The starting design was a 72-residue minibinder whose two helices lay across a mostly helical face of its target, an ArsR-type helix-turn-helix domain protein from Micrococcales.

Target sequence: MDTVRIVDLTAIFAALANPKRRRILASLREPERHYQPNPGIDMREMGVCVSQVSAHLGVSAATASQFLAQLRDVGLLTSQRIGKFTYYQRNDQQVQAVADAVQSSI

Starting binder: NSSSSSKTIIEVIEELLILIERMKKYFKEAIQFLIDEGMSPEEAEREAKEVYEEQQKDLKSHFKGQIKIAAQ

This is the structural model for those sequences.
Amino acid sequence: MDTVRIVDLTAIFAALANPKRRRILASLREPERHYQPNPGIDMREMGVCVSQVSAHLGVSAATASQFLAQLRDVGLLTSQRIGKFTYYQRNDQQVQAVADAVQSSI
Amino acid sequence: NSSSSSKTIIEVIEELLILIERMKKYFKEAIQFLIDEGMSPEEAEREAKEVYEEQQKDLKSHFKGQIKIAAQ
Repeated sequence: MDTVRIVDLTAIFAALANPKRRRILASLREPERHYQPNPGIDMREMGVCVSQVSAHLGVSAATASQFLAQLRDVGLLTSQRIGKFTYYQRNDQQVQAVADAVQSSI
Repeated sequence: NSSSSSKTIIEVIEELLILIERMKKYFKEAIQFLIDEGMSPEEAEREAKEVYEEQQKDLKSHFKGQIKIAAQ
């Protein structure tokens, strides 16, 4: 039996319904164009933290934290802890999987 | 190529409730993040709760059309 791993489109569409959450994802294609880097952190290799997203979107740290966690929970971001902070990167493989699932399902 | 069927109102509500439970996790993470940034626990909970409640309302609004269709 071939069990297809289906992208959870309901959760993903809910995660992407907010334009600011979509801006996070888009900005992380080229983070150096949108974010001020932290010393010693390569944003392409390591990602951006909550405070960088808060500043970029003009939202509170509480809002940025909850947006990033939601995008990570559906797999569109991955995260890693570097020192005291969590850094988030775009998951291009999952973004492509979502695009493929939309094309084949709609 | 499976047969399509409309979701029942129960199925739509269950999906919404699952996503609300996930948002509770994001809310708790935000509290700890704000405390780590130096905010008092009471203020961190209050600020994160305001965001969590706003996000719940947005999520319910996102599901509103599906609930109306399923209730027909």

On the binder's first helix, L19 rested on the target's A11, R22 and E29 paired with D73 and R72 respectively, Y26 lay along the stretch from Q66 to D73, and F33 and L34 reached V50 and A62. The second helix ran back past the target's A62, Q66 and F67, bringing the binder's H62 and F63 to the patch formed by T10, A14 and A17. All structures and outcomes here were computed, and none was measured in an experiment.

## Variant 1: F33T

The binder's F33, on the first helix, sat against the target's V50. With threonine there, predicted affinity increased, and F33T was carried forward.

T33 still touched V50, but the binder shifted. Its K25 and D36 formed salt bridges with the target's D73 and R81, although K25 also approached the like-charged R72, and contacts made by the binder's L19, R22 and A30 were lost. The smaller side chain probably let the helix settle into a better overall position.

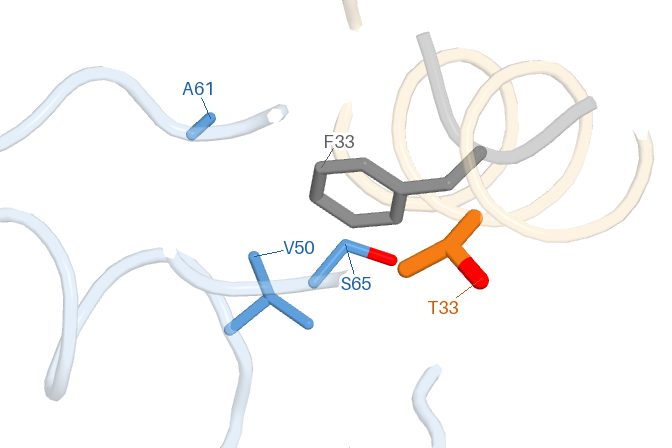
F33T near the target's V50, A61 and S65, with the old side chain in gray, the new one in orange and target residues in blue. The close-ups each come from a single predicted structure, whose polar contacts are dashed; the text counts only contacts that most of the models share.

## Variant 2: V51A/K60N

On the second helix, V51 touched the target's A62, while K60 had no lasting contact. With V51A/K60N, modelled binding came out weaker than for the best design so far.

A51 reached both A62 and T63, and N60 stayed clear of the target. The binder moved, however, and its E37 lost its packing against the target's C49 and V50, while its E47 lost a hydrogen bond to the A61 backbone. Those losses may explain the drop, but neither mutation can be singled out.

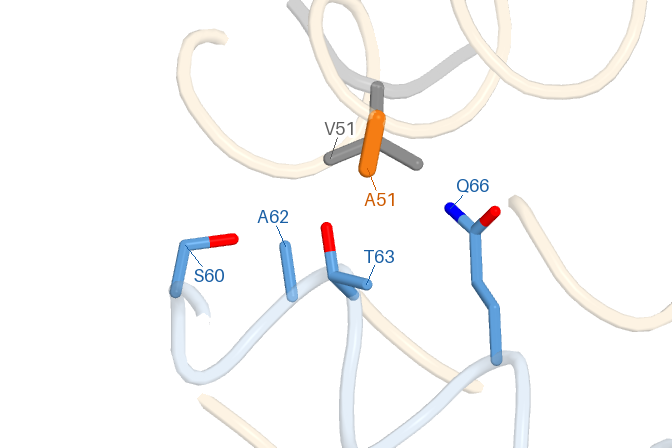
V51A beside the target's S60, A62, T63 and Q66.

## Variant 3: R22K/V51A

The same trimming of V51, next to the target's A62, was paired with a change at R22, which had been disengaged since F33T. Following these mutations, predicted binding was reduced.

K22 formed a salt bridge with the target's D73, and A51 again touched A62 and T63. In the shifted pose, the binder's H62 gained contact with A14, but its E37 and E47 came away from C49 and S60. The new ion pair apparently did not make up for the rearrangement.

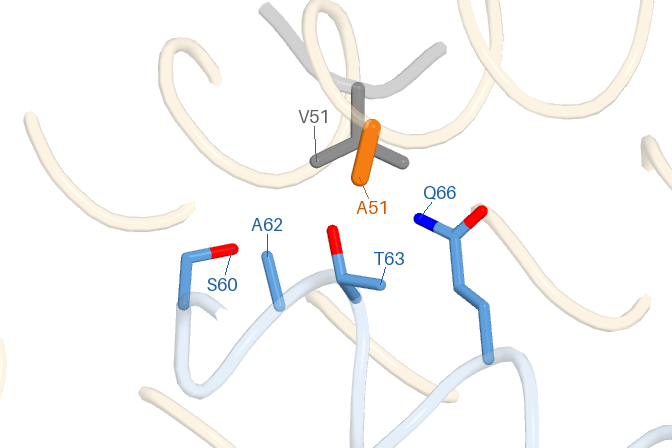
V51A and the target's S60, A62, T63 and Q66.

## Variant 4: Y26R/E37F

The binder's Y26 lay on the target's Q66, A69, Q70 and D73 and hydrogen-bonded to D73. Its E37 touched C49, V50 and F85, with hydrogen bonds to S51 and the backbone of V50 and S51. This variant's computed affinity decreased sharply.

The binder could not be placed reliably, so there were no new contacts to read. Removing a well-packed ring while adding a bulky one farther along the helix may have disrupted both sites.

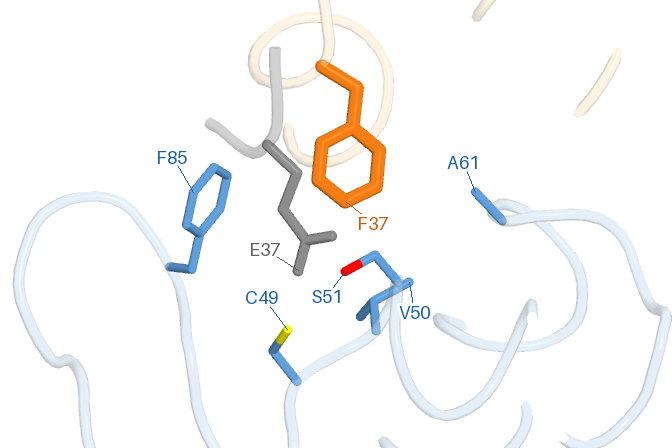
E37F with the target's C49, V50, S51, A61 and F85.

## Variant 5: E37M/V51A

Here methionine replaced E37, which hydrogen-bonded around the target's V50 and S51, and alanine replaced V51 beside A62. Predicted binding came out far stronger than for the best design so far, and both mutations joined F33T.

M37 nestled against the target's S51, A61 and F85, and A51 touched A62 and T63. Farther away, the binder's E15, L19 and R22 engaged T10, A11 and D73, and its K25 no longer crowded R72, though its E47 lost hydrogen bonds to the target's backbone. A flexible, uncharged side chain plausibly suited the partly hydrophobic site better than a carboxylate, which is costly to take out of water. V51A had appeared in two weaker variants, which points toward E37M, but neither mutation was tested alone.

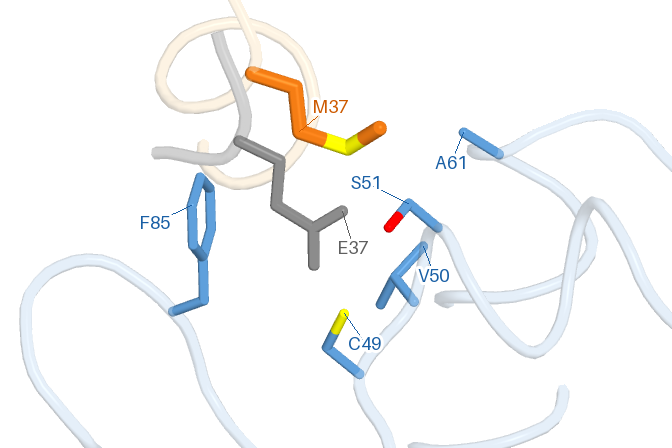
E37M among the target's C49, V50, S51, A61 and F85.

## Variant 6: F27K

The binder's F27, on the first helix, only grazed the target's Q66. Following F27K, modelled binding was essentially unaltered, and the mutation was not kept.

Lysine made the same marginal contact. Tolerance of such a large chemical change suggests that this position contributed little to the interface.

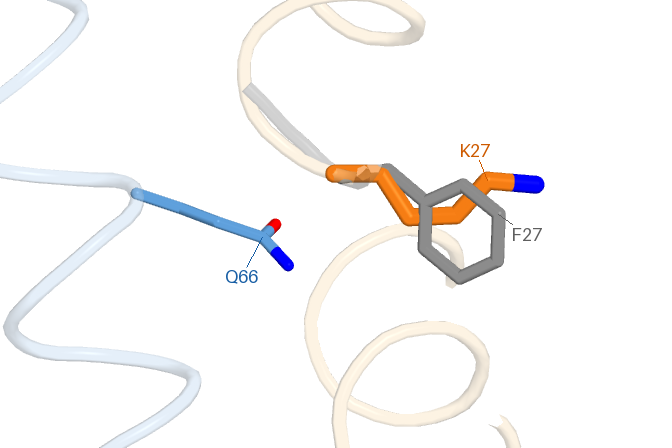
F27K near the target's Q66.

## Variant 7: M37S

This mutation shortened the newly installed M37, which lay against the target's S51, A61 and F85. Predicted affinity decreased, so methionine stayed.

Serine retained only a glancing contact with F85. As a single mutation, this was direct evidence that the side chain at 37 mattered, most likely through the reach and nonpolar surface that methionine offered.

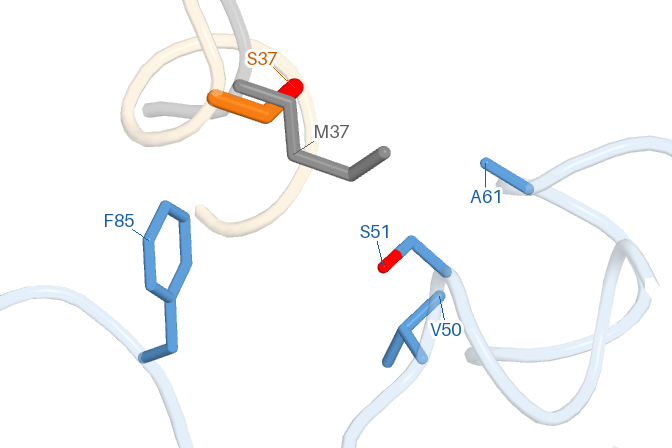
M37S with the target's V50, S51, A61 and F85.

## Variant 8: I13L/A30S

Both positions were on the first helix, where I13 made no consistent target contact and A30 rested on the target's Q66. With I13L/A30S, computed binding came out stronger than for the best design so far, and both were carried forward.

S30 kept the packing and added a hydrogen bond to Q66, while L13 remained off the interface. A small hydroxyl meeting a nearby amide is the more visible explanation, although an effect of leucine on the binder's own helix cannot be excluded.

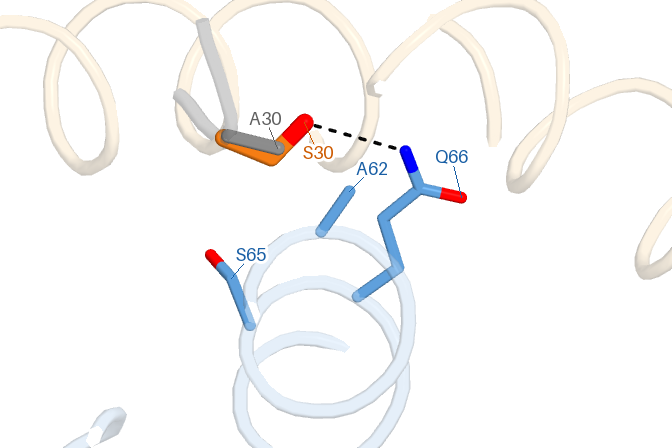
A30S beside the target's A62, S65 and Q66.

## Variant 9: F27A/A48S

The binder's F27 brushed the target's Q66, and its A48, on the second helix, hydrogen-bonded to that residue through the backbone. Following F27A/A48S, predicted binding was about the same, and neither mutation was retained.

A27 remained peripheral, and S48 added a side-chain hydrogen bond to Q66. Meanwhile the binder's S30 left Q66 for the target's S65, and its K7 lost a hydrogen bond to T10. Polar contacts seem to have been exchanged without net gain.

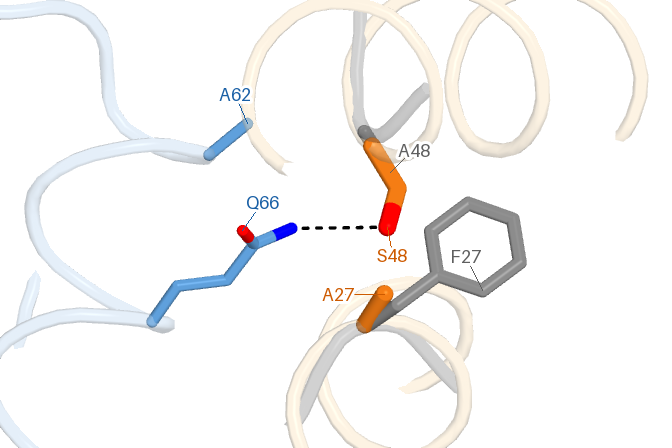
F27A and A48S with the target's A62 and Q66.

## Variant 10: D36H/Q55N

The binder's D36 had a salt bridge to the target's R81 and a backbone hydrogen bond to K84, while its Q55 leaned on F67. This variant's modelled affinity was maintained, leaving the best design so far unchanged.

H36 only skimmed R81, K84 and F85, and the bond from the binder's K7 to T10 disappeared. N55 kept the F67 contact and hydrogen-bonded to Q66. Either that gain offset the losses, or the salt bridge had been worth little.

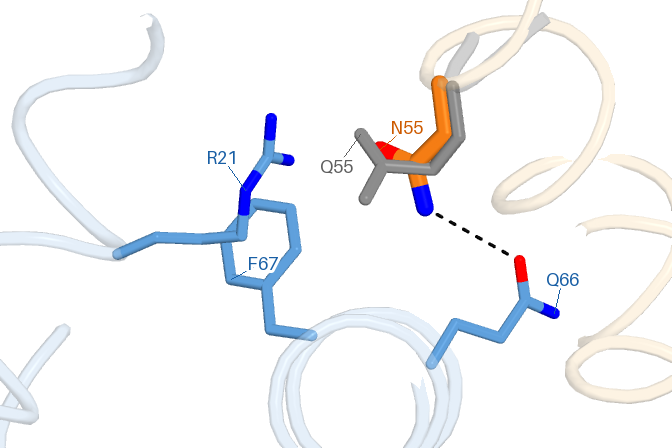
Q55N near the target's R21, Q66 and F67.

## Variant 11: L19M/E29P

On the first helix, L19 touched the target's A11, and E29 paired with R72. With L19M/E29P, predicted binding came out far weaker than for the best design so far.

M19 still reached A11, but P29 made no stable contact. The binder's K7, Y26 and A51 lost contacts with T10, Q66 and T63 respectively, although its Q55 gained a hydrogen bond to Q70. Proline is the likelier cause, since it both removed the charge and put a residue without a backbone NH inside a helix.

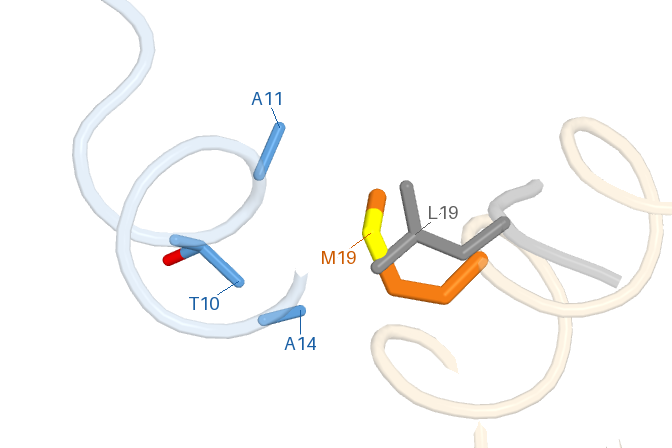
L19M beside the target's T10, A11 and A14.

## Variant 12: K7R/F63V

Both original residues met the target's T10, K7 by a hydrogen bond from a loop and F63 by packing from the second helix. Following K7R/F63V, computed binding was reduced.

R7 hardly reached T10, and V63 had no dependable contact. Because the K7 bond had also vanished in variants that held level, loss of the large aromatic side chain seems the more probable reason.

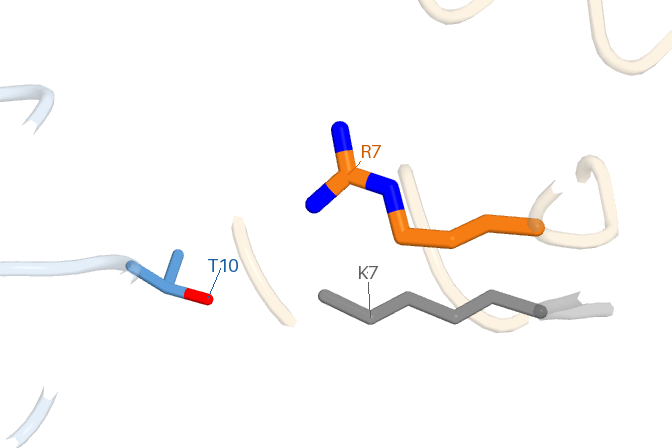
K7R next to the target's T10.

## Variant 13: Y26V/Q55E

The binder's Y26 covered the target's Q66, A69, Q70 and D73, and its Q55 touched F67. This variant's predicted affinity fell steeply.

V26 kept the other contacts but lost both packing and the hydrogen bond at D73. E55 formed a salt bridge with the target's R21 and touched Q66 and F67. Elsewhere, the binder's S30 switched from Q66 to S65, and its T33 left V50. Valine was probably too short to stand in for tyrosine, though the added charge at 55 may have contributed.

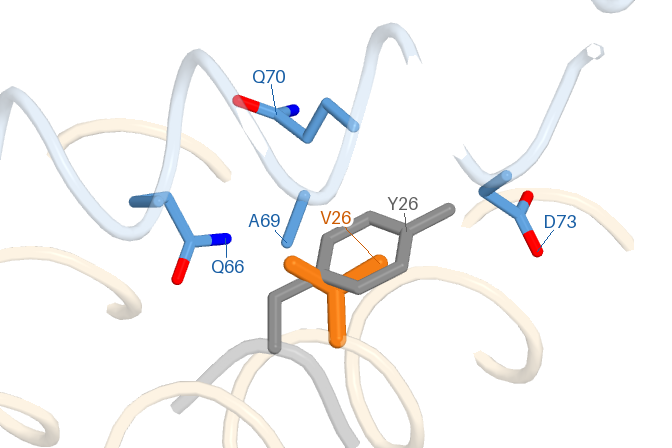
Y26V against the target's Q66, A69, Q70 and D73.

## Variant 14: A48S

The binder's A48, whose backbone hydrogen-bonded to the target's Q66, was now mutated alone. With A48S, modelled binding came out about equal to the best design so far, and alanine was retained.

The backbone bond persisted, and this time serine added no bond of its own. A main-chain contact could presumably be supplied equally well by either small residue.

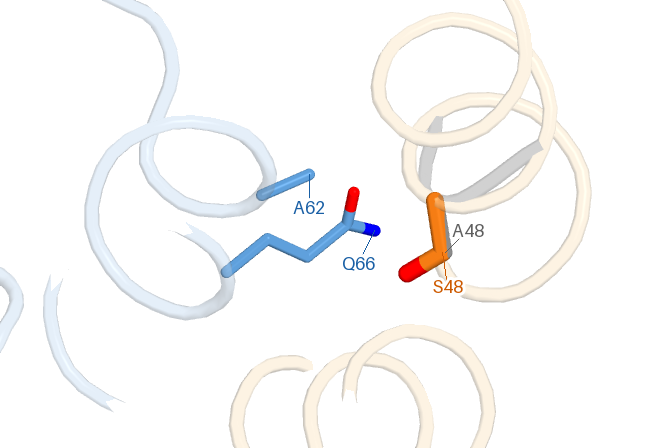
A48S near the target's A62 and Q66.

## Variant 15: L34F

On the first helix, L34 fitted against the target's A61 and A62. Following L34F, predicted binding was greatly reduced.

No trustworthy bound arrangement emerged, so contacts could not explain the result. The effect belonged to this one mutation, however, and a reasonable inference is that the helices approached too closely here to admit a rigid phenyl ring.

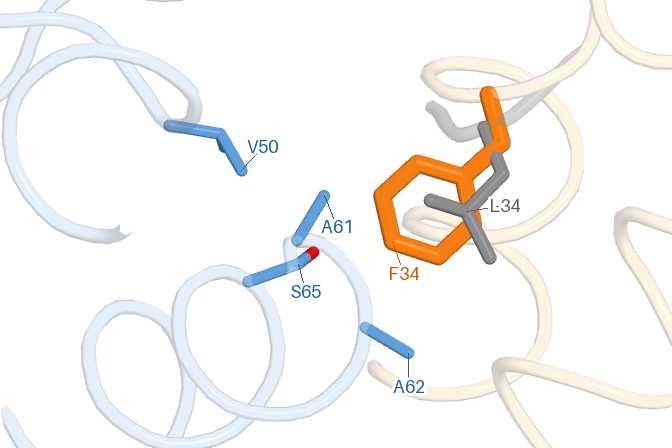
L34F with the target's V50, A61, A62 and S65.

## Variant 16: E15D/Q55L

The binder's E15 touched the target's T10, and its Q55 rested on F67. This variant's computed affinity held about level, and the mutations were not adopted.

D15 and L55 preserved those contacts, while the binder's K7 lost its bond to T10. Glutamine, asparagine and leucine had now all served comparably at 55, suggesting that contact with F67 did not demand one particular neutral side chain.

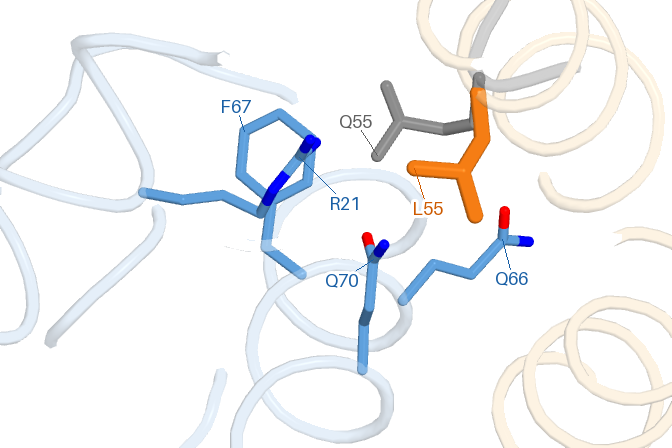
Q55L among the target's R21, Q66, F67 and Q70.

## Variant 17: L19F/L34P

Two first-helix leucines were changed, L19 at the target's A11 and L34 at A61 and A62. Predicted binding came out much weaker than for the best design so far.

The binder's placement was too uncertain to assign contacts. Proline may have distorted the helix at a position already sensitive to substitution, but extra bulk at 19 could also have hurt.

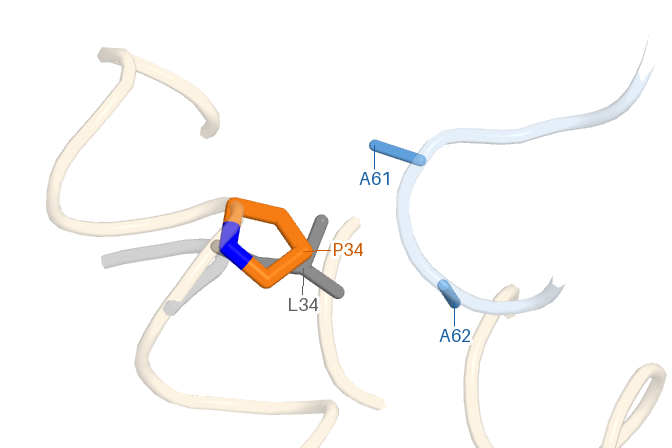
L34P beside the target's A61 and A62.

## Variant 18: L19Y/Y26R

The binder's L19 sat on the target's A11, and its Y26 spanned Q66 to D73, hydrogen-bonding to the latter. Following L19Y/Y26R, modelled binding was sharply reduced.

Y19 touched A14 instead. R26 kept A69 and Q70 and formed a salt bridge with D73, but no longer covered Q66. The binder's R22 lost its bridges to the target's D8 and D73, and its H62 left A17. The new arginine may simply have displaced an existing ion pair while giving up aromatic packing, although its effect was not separated from that of L19Y.

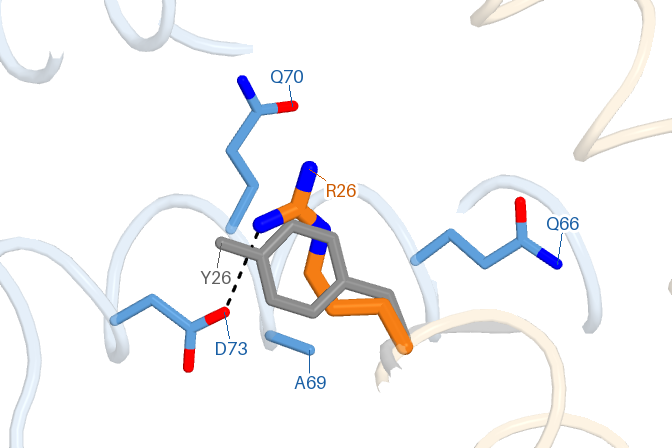
Y26R against the target's Q66, A69, Q70 and D73.

## The final design and what the target wants

The best design overall was variant 8, carrying I13L/A30S/F33T/E37M/V51A. Its predicted binding was far stronger than that of the starting design, and its interface was modelled with confidence.

Final binder: NSSSSSKTIIEVLEELLILIERMKKYFKESIQTLIDMGMSPEEAEREAKEAYEEQQKDLKSHFKGQIKIAAQ

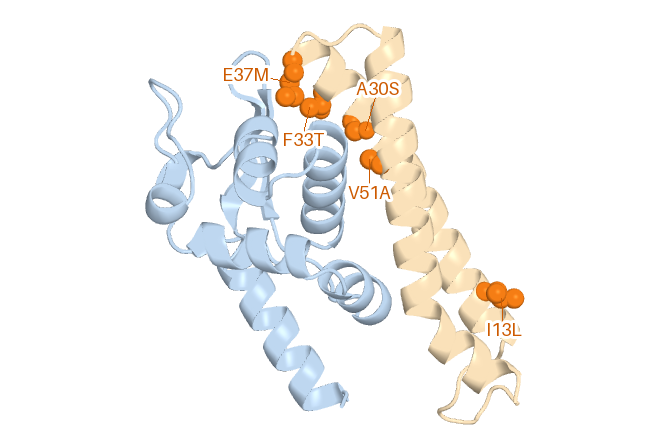
The final complex, with the target in pale blue, the binder in pale orange and side chains that differ from the start as orange spheres.

The predictions favored an unbroken first helix carrying much of the interface. That meant tyrosine at binder position 26 along the target's Q66 to D73, leucine at 34 against A61 and A62, and a long, flexible, nonpolar methionine at 37 among V50, S51, A61 and F85. Small residues suited the spaces between them, with threonine preferred to phenylalanine at 33 and, less certainly, serine at 30 bonding to Q66.

Around this center, the favored design paired its R22 with the target's D8 and D73 and its E29 with R72, while its L19, H62 and F63 covered the patch from T10 to A17. Binder positions 15, 27, 36 and 48 tolerated the changes tried, as did 55 when it stayed neutral. The predictions argued against phenylalanine at 34 and serine at 37, and, on the evidence of paired mutations, against replacing Y26, shrinking F63 or putting proline in the first helix.